# Designing a minibinder against a DUF600 family protein

Target, a DUF600 family protein from unclassified Agarivorans: MDQNSVELLQKIFEIIDSDLSSKGFDYLRFEYSCLRWDGLGMKECSLTFHDDEGLHEDCSIEDHKIHFLFDDLHREMKDRGEDWKSCFIIFEQGKVKTRFGYEENPPPW

Starting binder, 73 residues: LPSYKLAIAFSRNADRELARELAKEARAALEEAERRGLSEEELSRRLDEIVRRFLARSPGTKKLFFVAVRPAQ

Predicted structure:
């Protein structure tokens, strides 16, 4: 993965971390998903995290710049032949992992 | 005349048909803003109103729709 894509992923992680920290959460694990429908110009997002009190689902990120960061990430990767349709950012045990899916997502209706 | 980019996203729990309708309205607002020369601030305010109307049609208190705008440069 090129340096520009790494920098975009770092900015995405920083937004997620800052949002959870600003809300007072000391998370142990999170998963953020971004599903794209490029023909519709839409994305589906989802944040789930765990802390000492349990599972928190359906969380939102206040900083909407994250959606442009995913668009920029997609553009950078697509320009190099990686036209992903889904991206999963997983934090666990102090490490960040990223997975990309290349299959079209089912229509959102 | 100004040129803008939109980012449109929705939560996994959002009503998918409402999200699709919102996206159509947001794009129409962008096109009108570009045609009329509206500022980014005015376009943002119009997009915020669109989001507010669609949230009012959705159950619950969680934020379900996300729209952002920036200059196309």

The site centers on a target strand running from Gly41 to Cys45, which pairs with the binder's first strand. On one side, a target helix presents His64, His67, Phe68, Asp71, Asp72 and Arg75. On the other, the target's Trp37, Leu40, Pro108 and Trp109 lie near the binder's first helix.

All structures and binding effects here are computed, and none has been tested by experiment. Each trial is compared with the incumbent, the best design so far. Edited residues always belong to the binder, and their contact partners to the target.

## The paired strand and its loop

Trial 1. Ala7 rests against the target's His67 and Phe68, and Lys63 forms a salt bridge with Glu62. What does A7D + K63R do?

Result: It comes out behind in the prediction. Asp7 sits near the target's Asp71, and Arg63 finds no steady partner. Charge repulsion and the lost bridge could each contribute.

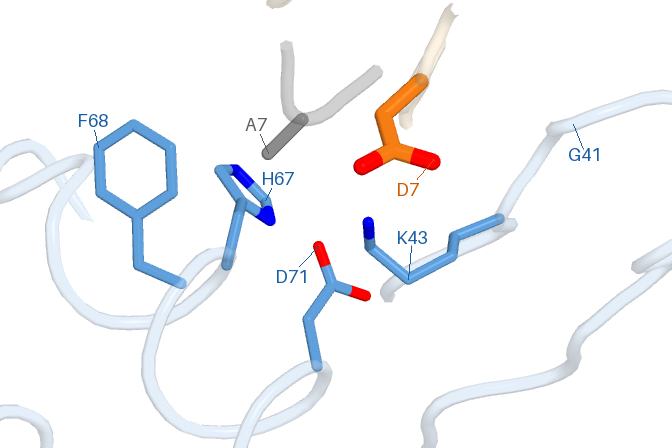
A7D near the target's His67, Phe68 and Asp71, with the old side chain gray, the new one orange and target residues blue. Throughout, dashed lines are the polar contacts of just the one model drawn; the discussion ignores those that don't recur across predictions.

Trial 2. Arg12 lies against the target's Glu44 and makes a backbone hydrogen bond with Cys45. How does R12N fare?

Result: Predicted affinity is lower, and the binder cannot be placed reliably. A long, positive side chain may suit this acidic neighborhood better.

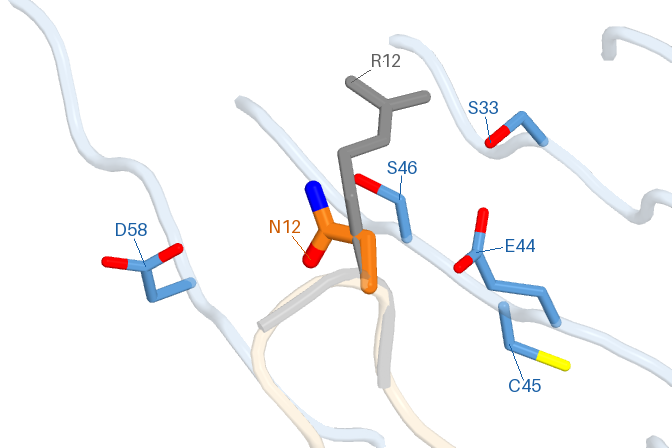
R12N beside the target's Glu44, Cys45 and Ser46.

Trial 3. Ala9 touches the target's Lys43 and His67. What follows from A9Y?

Result: The edit is predicted to be strongly deleterious. The binding geometry becomes uncertain, perhaps because a ring cannot fit where a methyl group sat.

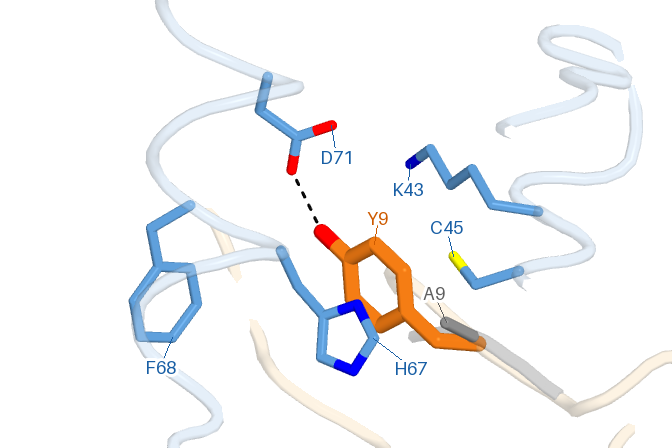
A9Y with the target's Lys43, Cys45 and His67.

Trial 4. Arg12 adjoins the target's Glu44, while the binder's Ala68 meets the target's Phe68. What about R12Q + A68Q?

Result: This pair falls far behind in the prediction, without a dependable placement. Losing the positive charge and crowding the target's ring are both possible causes.

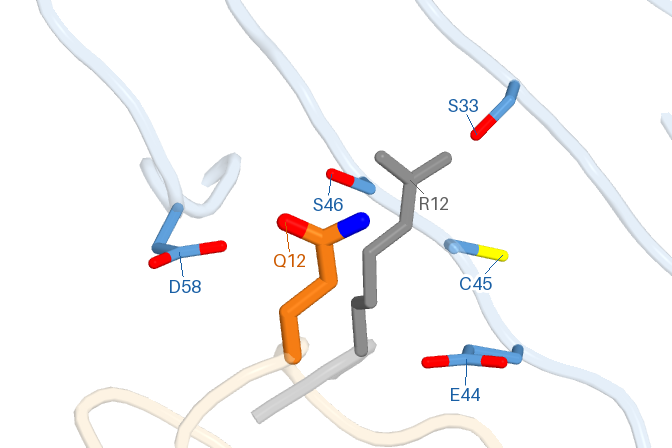
R12Q near the target's Glu44, Cys45 and Asp58.

Trial 5. Ile8 hydrogen-bonds to the target's Lys43, backbone to backbone. What is the effect of I8Y?

Result: Predicted affinity is much lower, and the model settles on no clear arrangement. Isoleucine favors strands, and the bulkier tyrosine may disturb local packing.

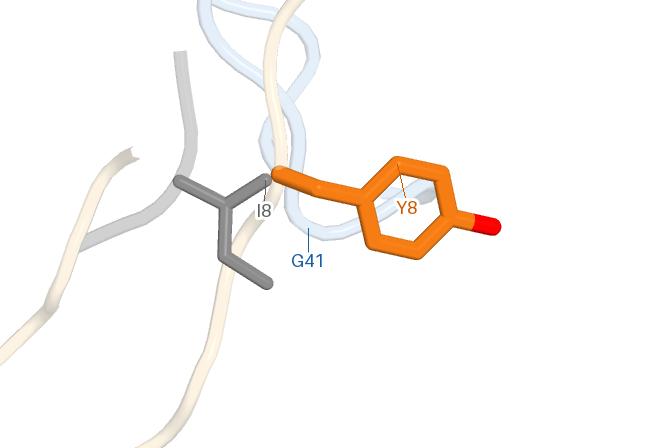
I8Y beside the target's Gly41.

Trial 6. Ile8 pairs with the target's Lys43, and Ala68 touches its Phe68. How does I8E + A68K compare?

Result: It is far inferior by the score, and its docking is uncertain. Both edits put charge into probably snug, nonpolar positions.

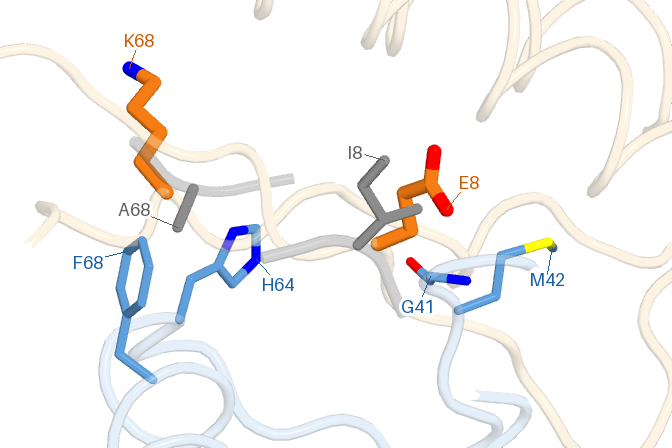
I8E + A68K overlaid on the incumbent's pose, with the target's Gly41, Met42, His64 and Phe68.

## The periphery and the first helix

Trial 7. Leu1 and Thr61 occupy binder loops and have no steady target contact. What does L1G + T61G do?

Result: The pair comes out ahead in the prediction and joins the incumbent. Neither glycine engages the target, so contacts do not explain the gain.

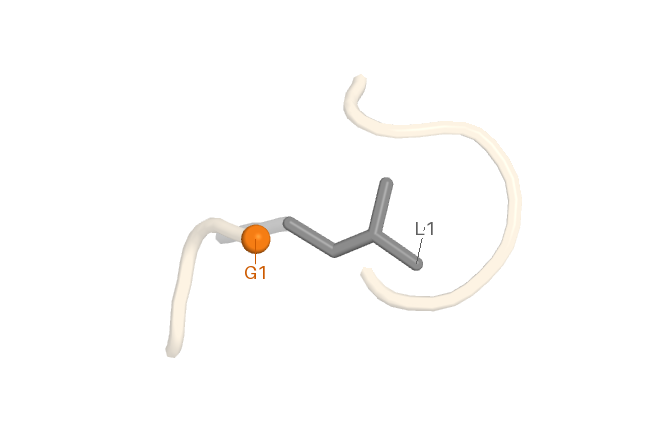
L1G, with no target residue close enough to draw.

Trial 8. Leu6, in the first strand, only grazes the target's Phe68 and Asp71. How does L6A fare?

Result: Predicted affinity drops sharply. Ala6 grazes the same residues, leaving the interface with little to explain the loss. Leucine may support the binder's own fold.

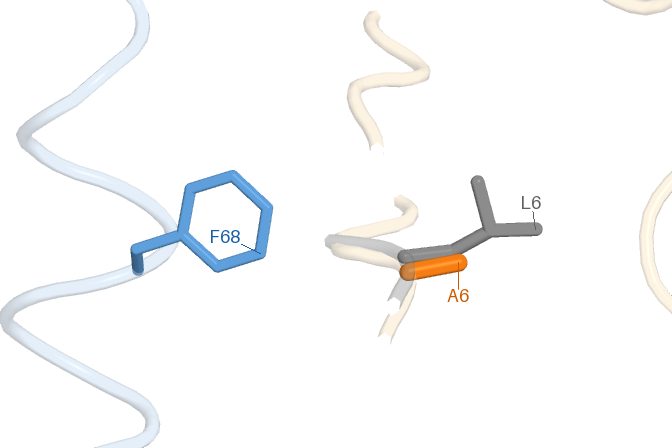
L6A near the target's Phe68.

Trial 9. Arg20, in the first helix, leans on the target's Trp109. What follows from R20E?

Result: The edit is predicted to be beneficial and is carried forward. Glu20 touches the target's Leu40 instead, and the binder's Ile8 gains contact with Met42. With no new salt bridge, a subtle reseating may be responsible.

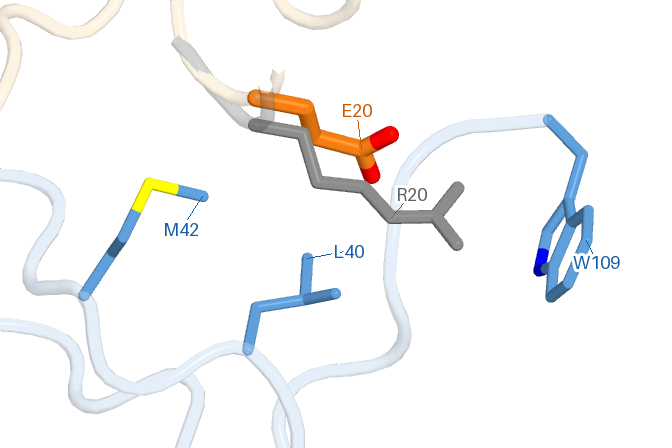
R20E among the target's Leu40, Met42 and Trp109.

Trial 10. Ile8 now touches the target's Met42, and Arg27 hydrogen-bonds to the backbone of Leu40 and Gly41. What about I8L + R27A?

Result: The variant is much inferior by the score. Leu8 keeps the strand pairing but loses Met42, while Ala27 cannot reach the target. Either loss could loosen this end of the interface.

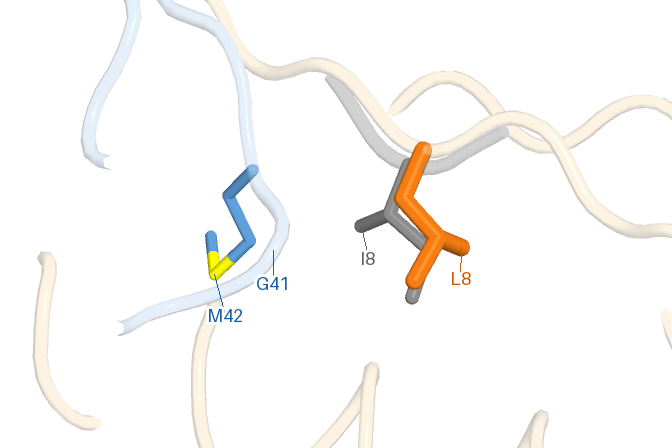
I8L beside the target's Gly41 and Met42.

Trial 11. Ala7 meets the target's His67 and Phe68, while Arg16 bridges to Glu44 and touches Pro108. How does A7N + R16F compare?

Result: It comes out far behind in the prediction. Asn7 adds hydrogen bonds to the target's Lys43, His67 and Asp71, and Phe16 contacts Leu40, Met42, Pro108 and Trp109. These apparently cannot offset the lost salt bridge and the hydrogen bonds lost by the binder's Asn13 and Arg27.

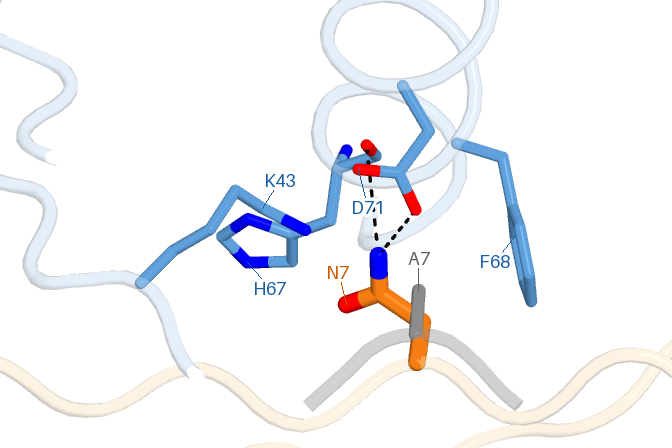
A7N with the target's Lys43, His67, Phe68 and Asp71.

## The sheet facing the target helix

Trial 12. Ala9 touches the target's Lys43 and His67, Lys62 bridges to Asp58, and Ala68 meets His64 and Phe68. What does A9G + K62L + A68E do?

Result: The combination is predicted to be highly deleterious. Glu68 hydrogen-bonds to the target's His64, but Gly9 scarcely reaches Lys43 and Leu62 loses the bridge. Glycine may also weaken the strand.

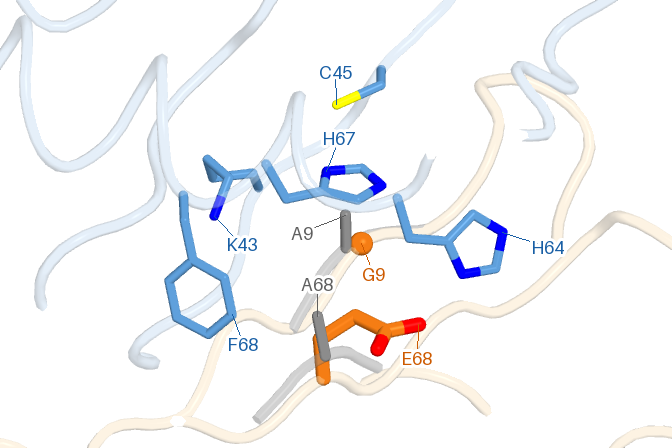
A68E and A9G with the target's Lys43, His64, His67 and Phe68.

Trial 13. Lys5 sits near the target's likewise positive Arg75, Leu55 has no steady contact, and Phe66 touches Ser60, His64 and His67. How does K5E + L55D + F66T fare?

Result: Predicted affinity is higher, and all three edits enter the incumbent. Glu5 bridges to the target's Arg75 and touches Phe68, despite nearby Asp71. Thr66 retains both histidine contacts, and Asp55 stays clear. Turning repulsion into attraction plausibly helps, though no edit is isolated.

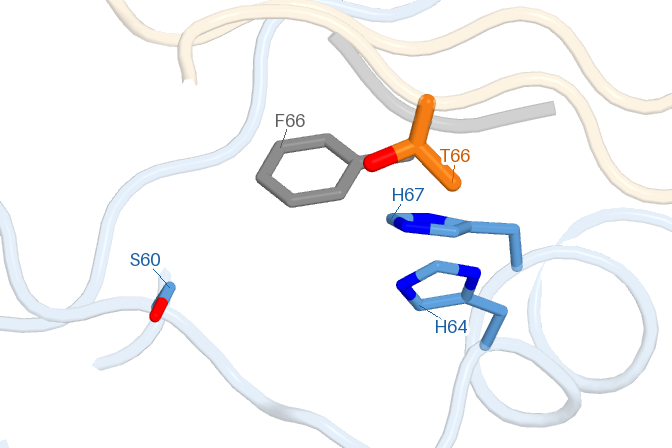
F66T beside the target's Ser60, His64 and His67.

Trial 14. Ala7 meets the target's His67 and Phe68, Phe10 covers Trp37 and Met42 through Glu44, and Arg16 bridges to Glu44. What about A7Q + F10L + R16F?

Result: The set is inferior by the score. Gln7 keeps alanine's partners, but Leu10's side chain reaches only the target's Met42. Phe16 again trades the salt bridge for nonpolar contacts. Reduced coverage and lost charge pairing may both matter.

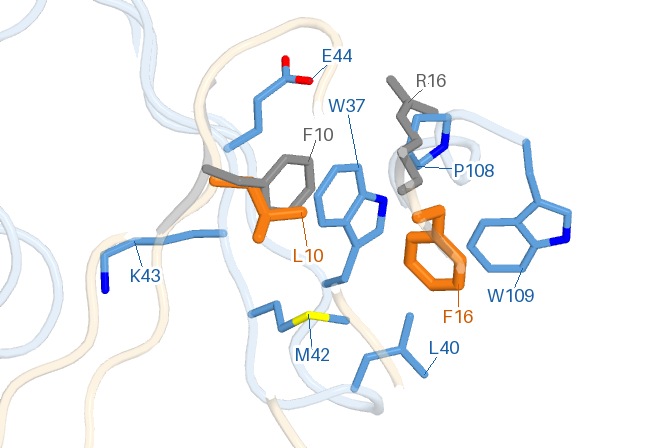
F10L and R16F among the target's Trp37, Met42, Glu44, Pro108 and Trp109.

Trial 15. Leu6 brushes the target's Phe68 and Asp71, and Ala68 rests on that same phenylalanine. What follows from L6F + A68F?

Result: Predicted affinity is far lower. Phe6 gains nothing, while the binder's new Phe68 contacts the target's His64, His67 and Phe68. The binder's Glu5 and Arg27 lose contacts, suggesting that the added bulk shifts the fit.

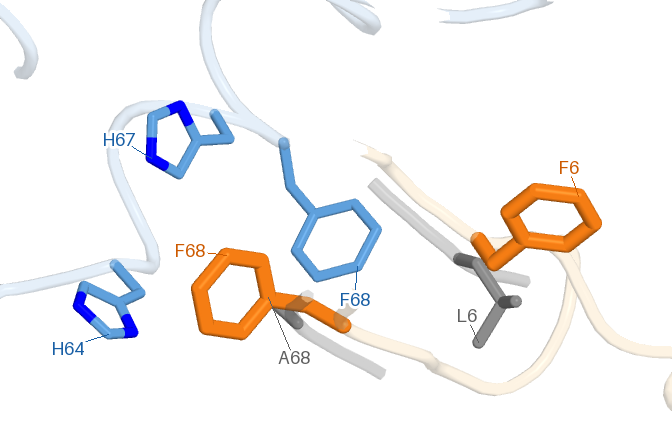
A68F and L6F near the target's His64, His67 and Phe68.

## The hydrophobic patch and flanking charges

Trial 16. Phe10 lies across the target's Trp37, Met42, Lys43 and Glu44, with backbone bonds to Lys43 and Cys45. What does F10D do?

Result: It comes out behind in the prediction. The backbone bonds survive, but Asp10 puts negative charge beside the target's Glu44 and probably covers the nonpolar patch less well.

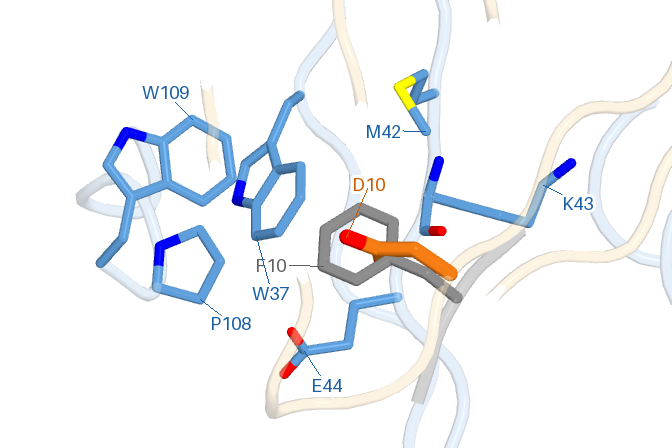
F10D with the target's Trp37, Met42, Lys43 and Glu44.

Trial 17. Ala23 touches the target's Met42, while Arg70 lies on Phe68 and bridges to Asp72, near Arg75. How does A23I + R70Q compare?

Result: The pair is predicted to be strongly deleterious. Ile23 and Gln70 keep the nonpolar contacts, but the Asp72 bridge disappears, as does the one from the binder's Glu5 to Arg75. Arg70 may organize this charged cluster, although Ile23 could also contribute.

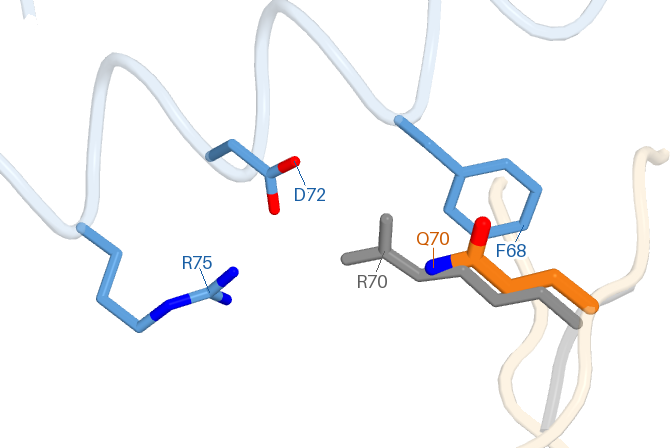
R70Q beside the target's Phe68, Asp72 and Arg75.

Trial 18. Arg16 touches the target's Trp37 and Pro108 and bridges to Glu44, while Arg70 bridges to Asp72. What about R16I + R70W?

Result: This variant trails far behind in the prediction. Ile16 retains only the target's Trp37, and Trp70 touches Lys65 and Phe68. Both bridges vanish, along with Glu5's, and nonpolar contact seems a poor substitute.

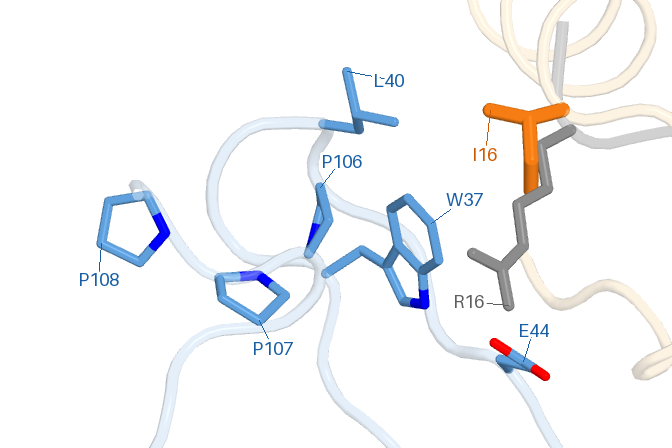
R16I near the target's Trp37, Glu44 and Pro108.

Trial 19. Glu5 bridges to the target's Arg75, Asn13 hydrogen-bonds to Asp58, and Arg27 bonds to the Leu40 and Gly41 backbone. How does E5K + N13K + R27H fare?

Result: Predicted affinity is lower. Lys5 loses the bridge, Lys13 touches the target's Asp58 without a hydrogen bond, and His27 hardly reaches its former partners. The cost may be shared among these losses.

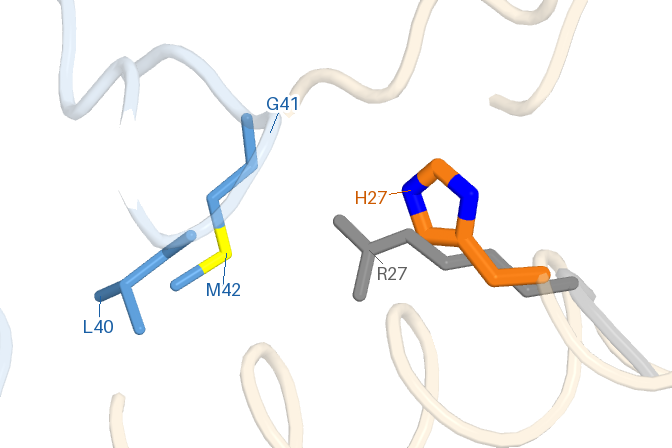
R27H with the target's Leu40, Gly41 and Met42.

## The whole interface

The best design comes from trial 13 and carries L1G + K5E + R20E + L55D + T61G + F66T. Its interface is confidently modeled, and it is far superior to the start by the score.

Final binder: GPSYELAIAFSRNADRELAEELAKEARAALEEAERRGLSEEELSRRLDEIVRRFDARSPGGKKLFTVAVRPAQ

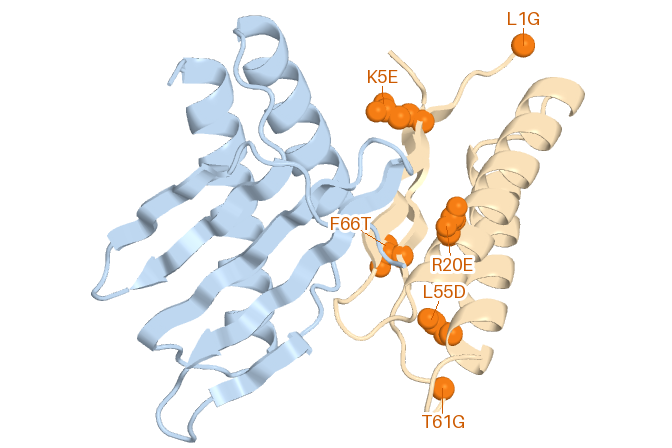
The final complex, with the target pale blue, the binder pale orange and side chains changed from the start as orange spheres.

The predictions favor a binder strand paired with the target's Lys43 and Cys45, carrying isoleucine at 8 beside Met42 and phenylalanine at 10 over Trp37 and Met42. Leucine is preferred at binder position 6, perhaps for the fold. Facing the target's His67 and Phe68, they favor alanine at binder positions 7, 9 and 68, while threonine serves at 66.

Around this center, the favored binder has Arg12 and Arg16 by the target's Glu44, Asn13 by Asp58, Arg27 at the Leu40 and Gly41 backbone, Arg70 by Asp72, Glu5 by Arg75 and Glu20 by Leu40. Many of these preferences rest on combined edits and are less certain individually. The predictions argue against bulk at the alanine positions, acids at binder positions 7 and 10, and giving up salt bridges for extra nonpolar contact.